User: The target is a DUF779 domain-containing protein from Helicobacter.

Target sequence: MRVLLMGVPKVILTEEARALIQELKASHPDFIFYQSCGCCDGSVVYVYDRADFKLGDNDICLGSVGGVEFYMHKNQYAYQKHTQLILSVKPIEASEYSLEYGMGKSFEIKSRLFTSEELKAIEQEII

Starting minibinder: QLYIVILLYDILLELKKNKLGMSKKELIELYKLILKIFKRFLKQGHDDKENVYRIIYAQIKAIIKRRRRRKEEEEAQQQ

Predicted complex (target, then binder):
């Protein structure tokens, strides 16, 4: 219901992020992305082993990027429902709480507002 | 609420079981960091406490797995 898969993706990725995903899969073949809401530094994306993150009823899947599912708490989604999320890479070491720590670079989220045409397409896909 | 207690207990058991080569001082510092994260979530008015516990659990597991991997690499190099 809240996953926007068939027209305007909620989450997309850069080629740098795609490359980092492939690099990380060598050590962690089954991981997820989770964007934390307002923890220590706002909109921080973390990488967790799927087996180590027990999804709750209030976690929603925003889609897949690079073959990896991206999750967010519904309260965070409510604040960001009008934006497209762009999974990117920054040349800064990750938090040690995230699986990509030690690689000298980390995932980050950038965002843009959807256009009016994109918002219309999204509303038509919601059942 | 019972499963929140179960999740916290699982975190404590995992720390006790792992024998990560962590000193007592390192374990205390890790525990302090977990409490800092938890307190920050509470101050920000996050009302989904179960989500907070799940995030903390996943973060602890990431640290434990990384330390285990480093220890295995060090042992292989010493052979």

Model: All structures and binding effects discussed here are computed predictions, not measurements.

User: Is predicted binding enhanced by L33K/Y57L/A58L? The starting binder has no reliable placement, so its Leu33, Tyr57 and Ala58 have no known partners.

Model: No, it is diminished. This mutant also lacks a settled pose, so contacts cannot explain why. The start remains the running best.

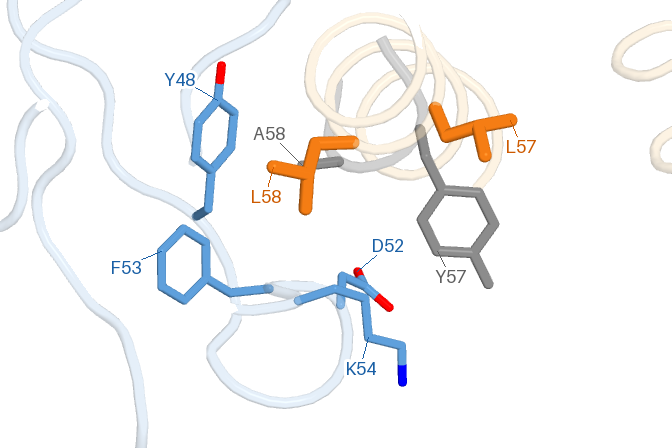
A58L and Y57L near target Tyr48, Asp52, Phe53 and Lys54, with old side chains gray, new ones orange and target residues blue. Only one of the repeated predictions is pictured each time, with dashes for its possible hydrogen bonds; only those that persist from model to model count as bonds in the text.

User: Does R69K, at another unplaced position, in the binder's third helix, sacrifice predicted strength?

Model: No, strength is about preserved. Lysine keeps the positive charge, the pose stays uncertain, and the change is dropped.

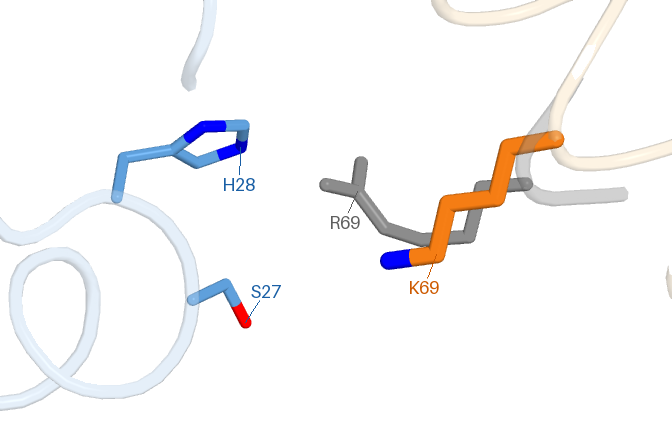
R69K near target Ser27 and His28.

User: Does I55N, in the same unplaced helix, leave the target more firmly bound in the model?

Model: Yes, far more firmly, and it becomes the running best. A credible pose appears, with binder Asn55 against target Tyr34 and Tyr48, hydrogen bonding to the latter. A small polar side chain may suit these tyrosine hydroxyls better than greasy isoleucine.

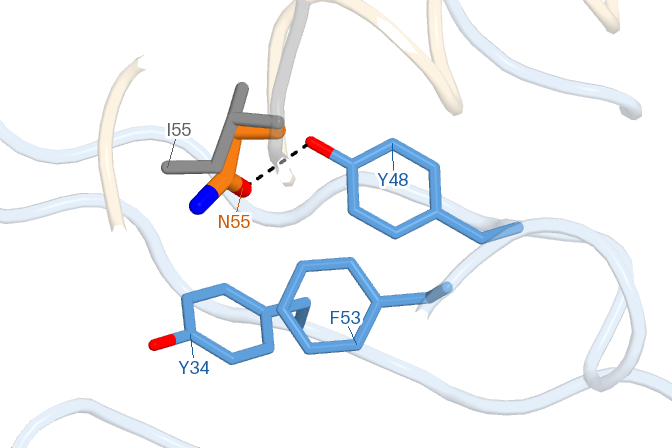
I55N with target Tyr34, Tyr48 and Phe53.

User: Binder Asn51 hydrogen bonds to target Tyr34 and Asp59 and touches His73. Is N51Y predicted to bind less or more avidly?

Model: Less avidly, so Asn51 stays. The tyrosine rests on target Tyr34 and His73 without those hydrogen bonds, and binder His46 and Asp48 lose packing on His73. In this setting, the ring probably disturbs the neighboring loop.

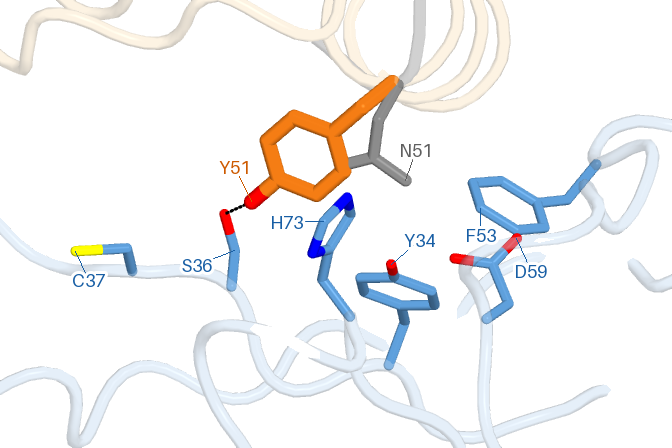
N51Y with target Tyr34, Cys37, Asp59 and His73.

User: Binder Ile63 lies against target Glu96 and Tyr97. With I63V, would modelled binding suffer?

Model: No, it would hold about steady. Valine reaches the same residues, so the extra carbon seems dispensable. The running best keeps Ile63.

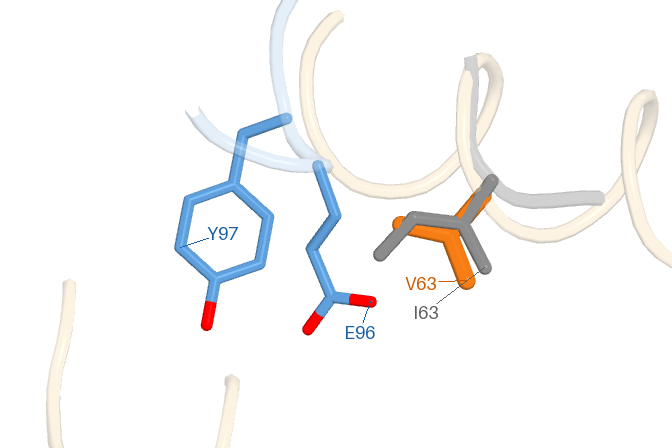
I63V with target Glu96 and Tyr97.

User: Binder Arg66 hydrogen bonds to the backbone of target Glu96 and Ser98 and touches Tyr101. Would ordering R66V give me a better binder?

Model: Yes, a better one by prediction, and the new running best. Valine nestles against target Leu99 and Tyr101, while binder Ala62 gains contact with Ser98 and Leu99. This patch likely prefers compact hydrophobic packing to a long charged side chain.

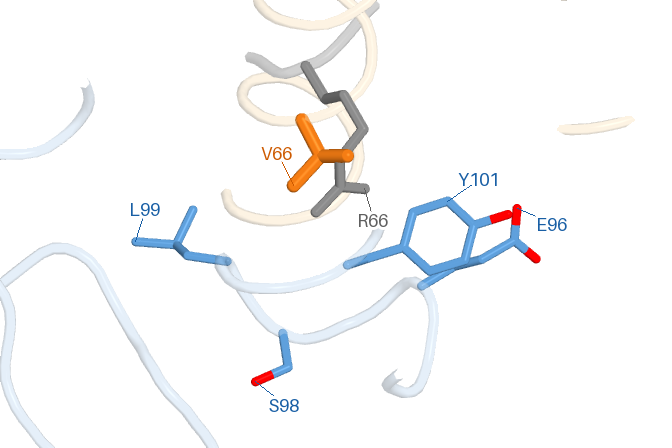
R66V with target Glu96, Ser98, Leu99 and Tyr101.

User: Is computed binding enhanced by R40F/D47H/R70Q? Binder Arg40 touches target Tyr97, Asp47 has no steady partner, and Arg70 leans on target Tyr101.

Model: No, it is diminished, and the mutant is dropped. Binder Phe40 shifts to target Cys39 and Cys40, His47 finds no partner, and Gln70 only grazes target Tyr101 and Gly102. Binder Lys61 also loses its salt bridge to target Asp52. Any of the changes could be responsible.

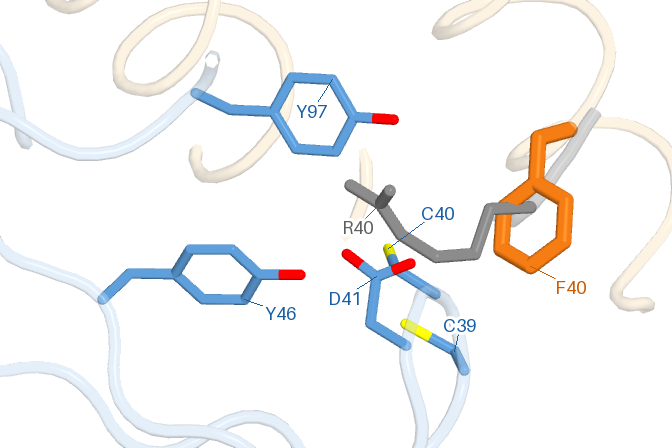
R40F with target Cys39, Cys40 and Tyr97.

User: Does H46Y/D48Y/N55L sacrifice predicted strength? Binder His46 touches target Cys37 and His73, Asp48 hydrogen bonds to target Asn58 and His73, and Asn55 bonds to target Tyr48.

Model: Yes, strength is sacrificed, so none is kept. Binder Tyr46 retains only target Cys37, the new tyrosine at 48 meets target Cys37, His73, Asn75 and the Gln76 backbone, and Leu55 sits on target Tyr34 and Phe53. Losing the original hydrogen bonds is a plausible cost, though no change is isolated.

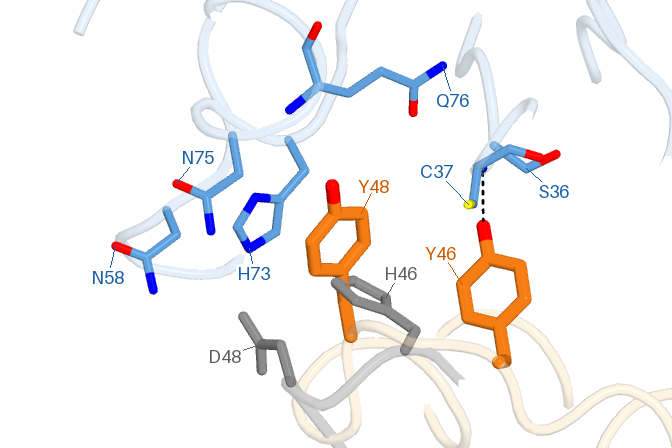
D48Y and H46Y with target Cys37, Asn58, His73 and Asn75.

User: Binder Gln59 sits among target Tyr46, Tyr48 and Tyr97, hydrogen bonding to Tyr48. Does Q59R hold the target more firmly?

Model: No, less firmly in the model, so Gln59 stays. Arginine makes the same contacts, but binder Arg40 leaves target Tyr97. The contacts offer little further explanation.

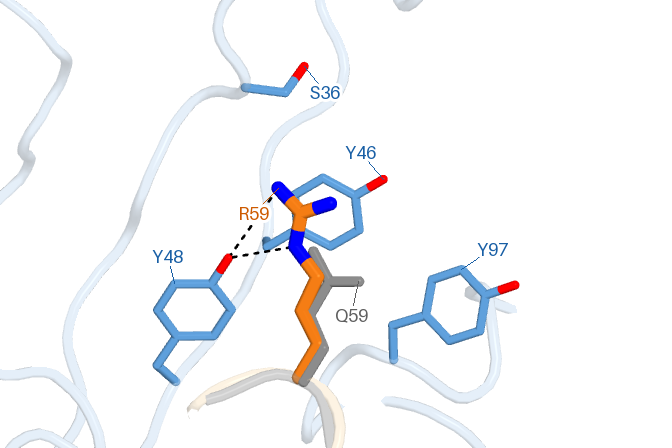
Q59R with target Tyr46, Tyr48 and Tyr97.

User: Binder Ala58 fits against target Tyr48, Asp52 and Phe53. Is A58K expected to bind less or more avidly?

Model: Far less avidly, and it is discarded. No dependable pose remains. Despite the nearby acid, there is probably too little room for lysine.

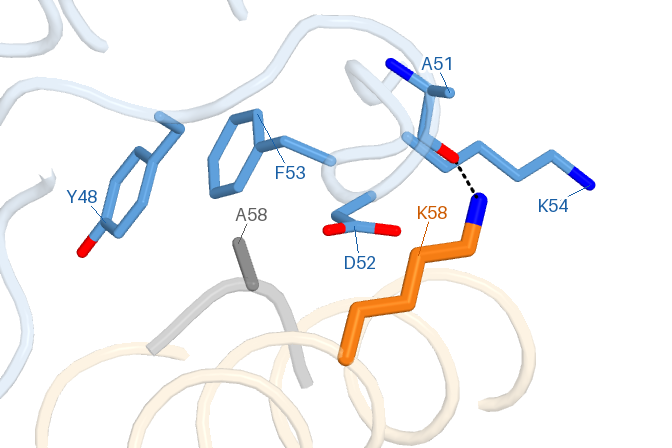
A58K with target Tyr48, Asp52 and Phe53.

User: With R54I/K65I/R69S, would predicted binding suffer? Binder Arg54 touches target Phe53 and bonds to the Lys54 backbone. Binder Lys65 forms salt bridges with target Asp49 and Asp52, and Arg69 hydrogen bonds to target His28 and the Leu99 and Tyr101 backbone.

Model: Yes, severely, so all are dropped. The mutant has no trustworthy placement. Its shorter, uncharged side chains presumably cannot replace those polar links, but their separate costs are unknown.

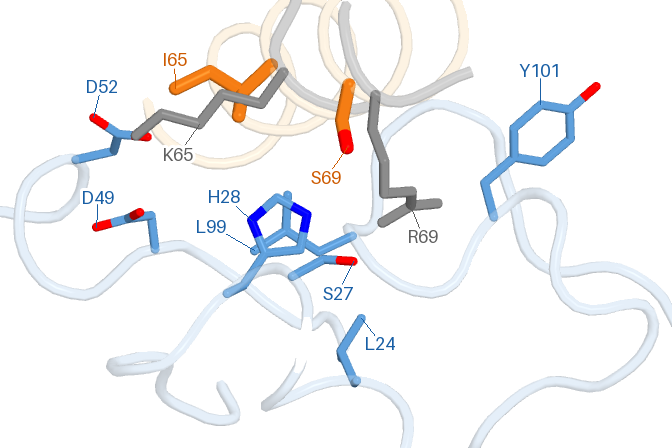
R69S and K65I, laid onto the earlier design's pose, with target His28, Asp49, Asp52, Leu99 and Tyr101.

User: Binder Ala62 touches target Ser98 and Leu99. Would A62L give me a better binder?

Model: No, a far worse one by prediction, so Ala62 stays. Leucine touches the same residues, and binder Arg67 and Arg70 gain salt bridges to target Glu96. However, binder Tyr57 and Lys65 lose packing on target Asp52 and Asp49 respectively, suggesting that the bulk pushes the helix out of position.

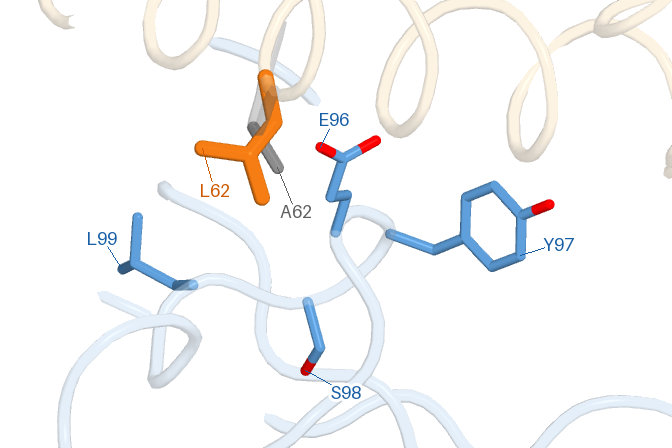
A62L with target Glu96, Tyr97, Ser98 and Leu99.

User: Is modelled binding enhanced by K39R/N51Y/Q59R? Binder Lys39 has no steady partner, Asn51 bonds to target Tyr34 and Asp59, and Gln59 sits among target Tyr46, Tyr48 and Tyr97.

Model: Yes, it is enhanced, and all three join the running best. Binder Tyr51 packs on target Tyr34, Cys37 and His73 and bonds to the Cys37 backbone. Binder Arg59 keeps the tyrosine contacts, Arg39 remains unengaged, and Leu7 reaches target Lys54. N51Y and Q59R each fare worse alone, so the gain seems to depend on the combination, with K39R's share unknown.

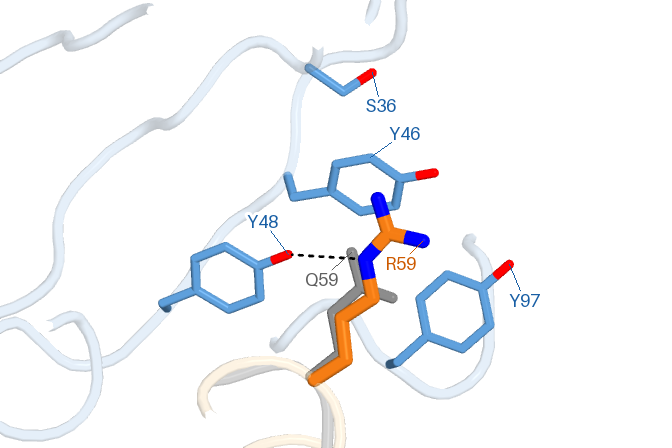
Q59R with target Ser36, Tyr46, Tyr48 and Tyr97.

User: Does L33K/Q44A/K61Y sacrifice computed strength? Binder Leu33 lies on target Glu96 and Tyr97, Gln44 bonds to the target Cys37 backbone, and Lys61 touches target Asp52.

Model: Yes, strength is sacrificed, and the running best stands. Binder Lys33 forms a salt bridge with target Glu96, Ala44 touches target Cys40, and Tyr61 stays by target Asp52. Binder His46 loses target Cys37 and His73. The new contacts apparently fail to repay the losses, which cannot be assigned to one change.

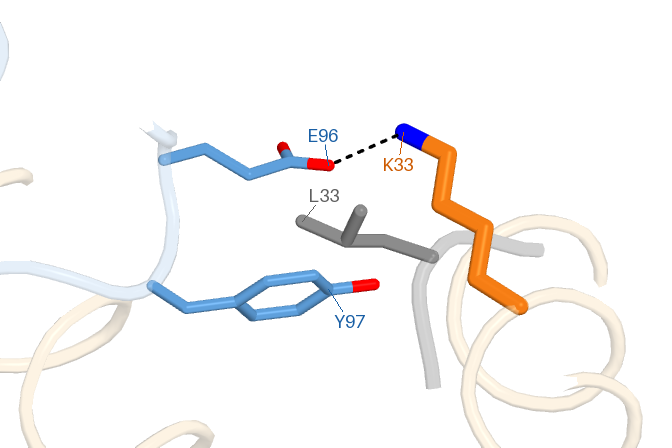
L33K with target Glu96 and Tyr97.

User: Binder Val66 rests on target Leu99 and Tyr101. Does V66R leave the target more firmly bound?

Model: No, less firmly by prediction, so Val66 stays. Arginine regains the backbone bonds to target Glu96 and Ser98 but gives up Leu99, and binder Leu33 loses target Glu96 and Tyr97. This again suggests a preference for compact hydrophobic packing.

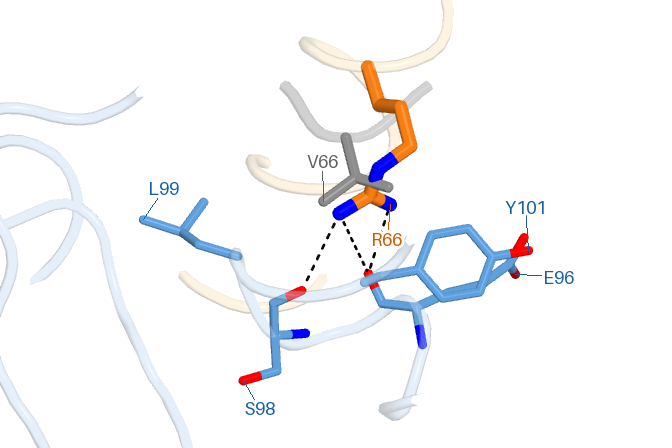
V66R with target Glu96, Ser98, Leu99 and Tyr101.

User: Asp47, in a binder loop, has no steady target contact. Is D47M predicted to bind less or more avidly?

Model: Far less avidly, and it is dropped. Methionine reaches target Cys37, but binder Gln44 loses its bond there and Leu33 leaves target Glu96 and Tyr97. Aspartate may help shape the loop just ahead of the third helix.

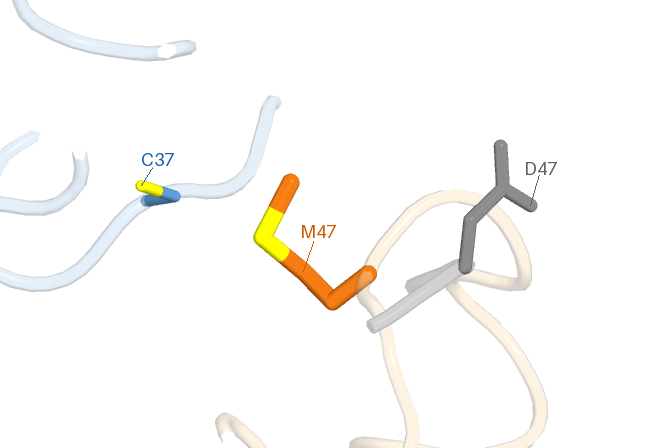
D47M with target Cys37.

User: Binder Tyr57 lies against target Asp52 and Lys54. With Y57H, would modelled binding suffer?

Model: Yes, it would, so Tyr57 stays. Histidine merely brushes target Asp52, and binder Leu7 loses target Lys54. The smaller ring probably covers too little of this surface.

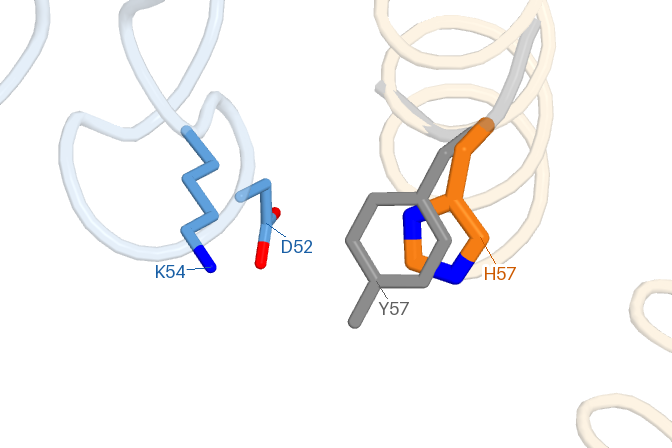
Y57H with target Asp52 and Lys54.

User: Would ordering L2K/L33K/K61Y give me a better binder? Binder Leu2 has no steady partner, Leu33 packs on target Glu96 and Tyr97, and Lys61 on target Asp52.

Model: No, the prediction is a far worse binder, and nothing carries forward. Binder Lys2 stays unengaged, Lys33 hardly reaches target Glu96 and Tyr97, and Tyr61 still meets target Asp52. Weaker packing at 33 and lost charge at 61 could both contribute.

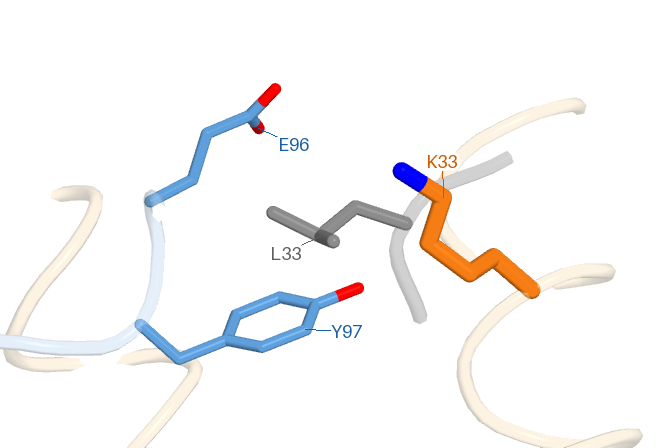
L33K with target Glu96 and Tyr97, the old binder laid onto the new pose.

User: Is predicted binding enhanced by K61Y alone, replacing the binder lysine beside target Asp52?

Model: No, it is greatly diminished, so Lys61 stays. Tyrosine still touches target Asp52, but binder Leu7, Gln44 and Asp48 lose contacts with target Lys54, Cys37 and His73 respectively. A positive charge likely suits this acidic spot. All mutants with K61Y fare worse, though by differing amounts.

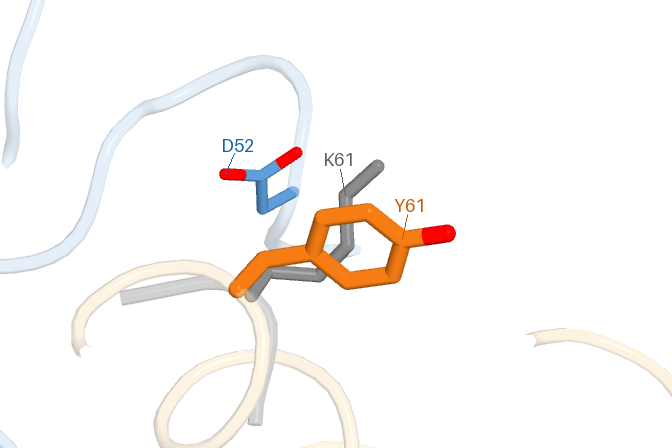
K61Y with target Asp52.

User: Which design is best overall, and what does this target want?

Model: The best carries K39R/N51Y/I55N/Q59R/R66V and is predicted to bind far better than the start, with a confident interface.

Final sequence: QLYIVILLYDILLELKKNKLGMSKKELIELYKLILKIFRRFLKQGHDDKEYVYRNIYARIKAIIKVRRRRKEEEEAQQQ

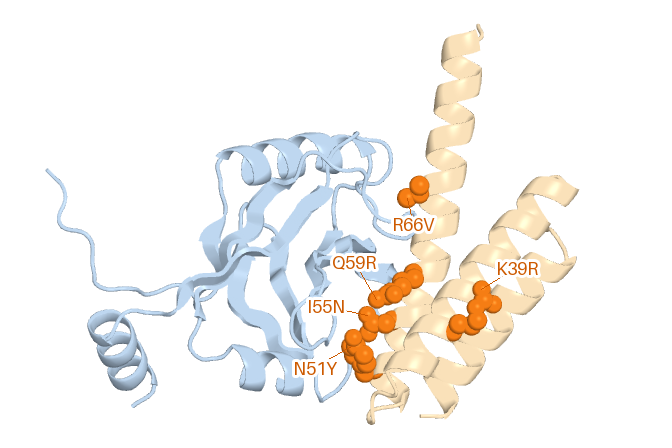
The whole final complex, with the target pale blue, the binder pale orange and side chains that differ from the start as orange spheres.

The predictions favor an interface carried mainly by the binder's third helix. They prefer alanine at binder 58 and 62, close to target Tyr48, a compact hydrophobic residue at 66 against target Leu99 and Tyr101, and a large ring at 57 over target Asp52 and Lys54. Asparagine is favored at binder 55, although it ends up against target Phe53 without its earlier hydrogen bond.

They also favor binder Lys61 and Lys65 facing the target's Asp49 and Asp52 patch and, on evidence from grouped changes only, Arg54 and Arg69 bonding to target backbone. Binder Tyr51 and Arg59 help only as part of the set with Arg39.

The changes to avoid, by these predictions, are bulk at binder 58 or 62, tyrosine at 61, arginine at 66 and methionine at 47, even when they add a contact.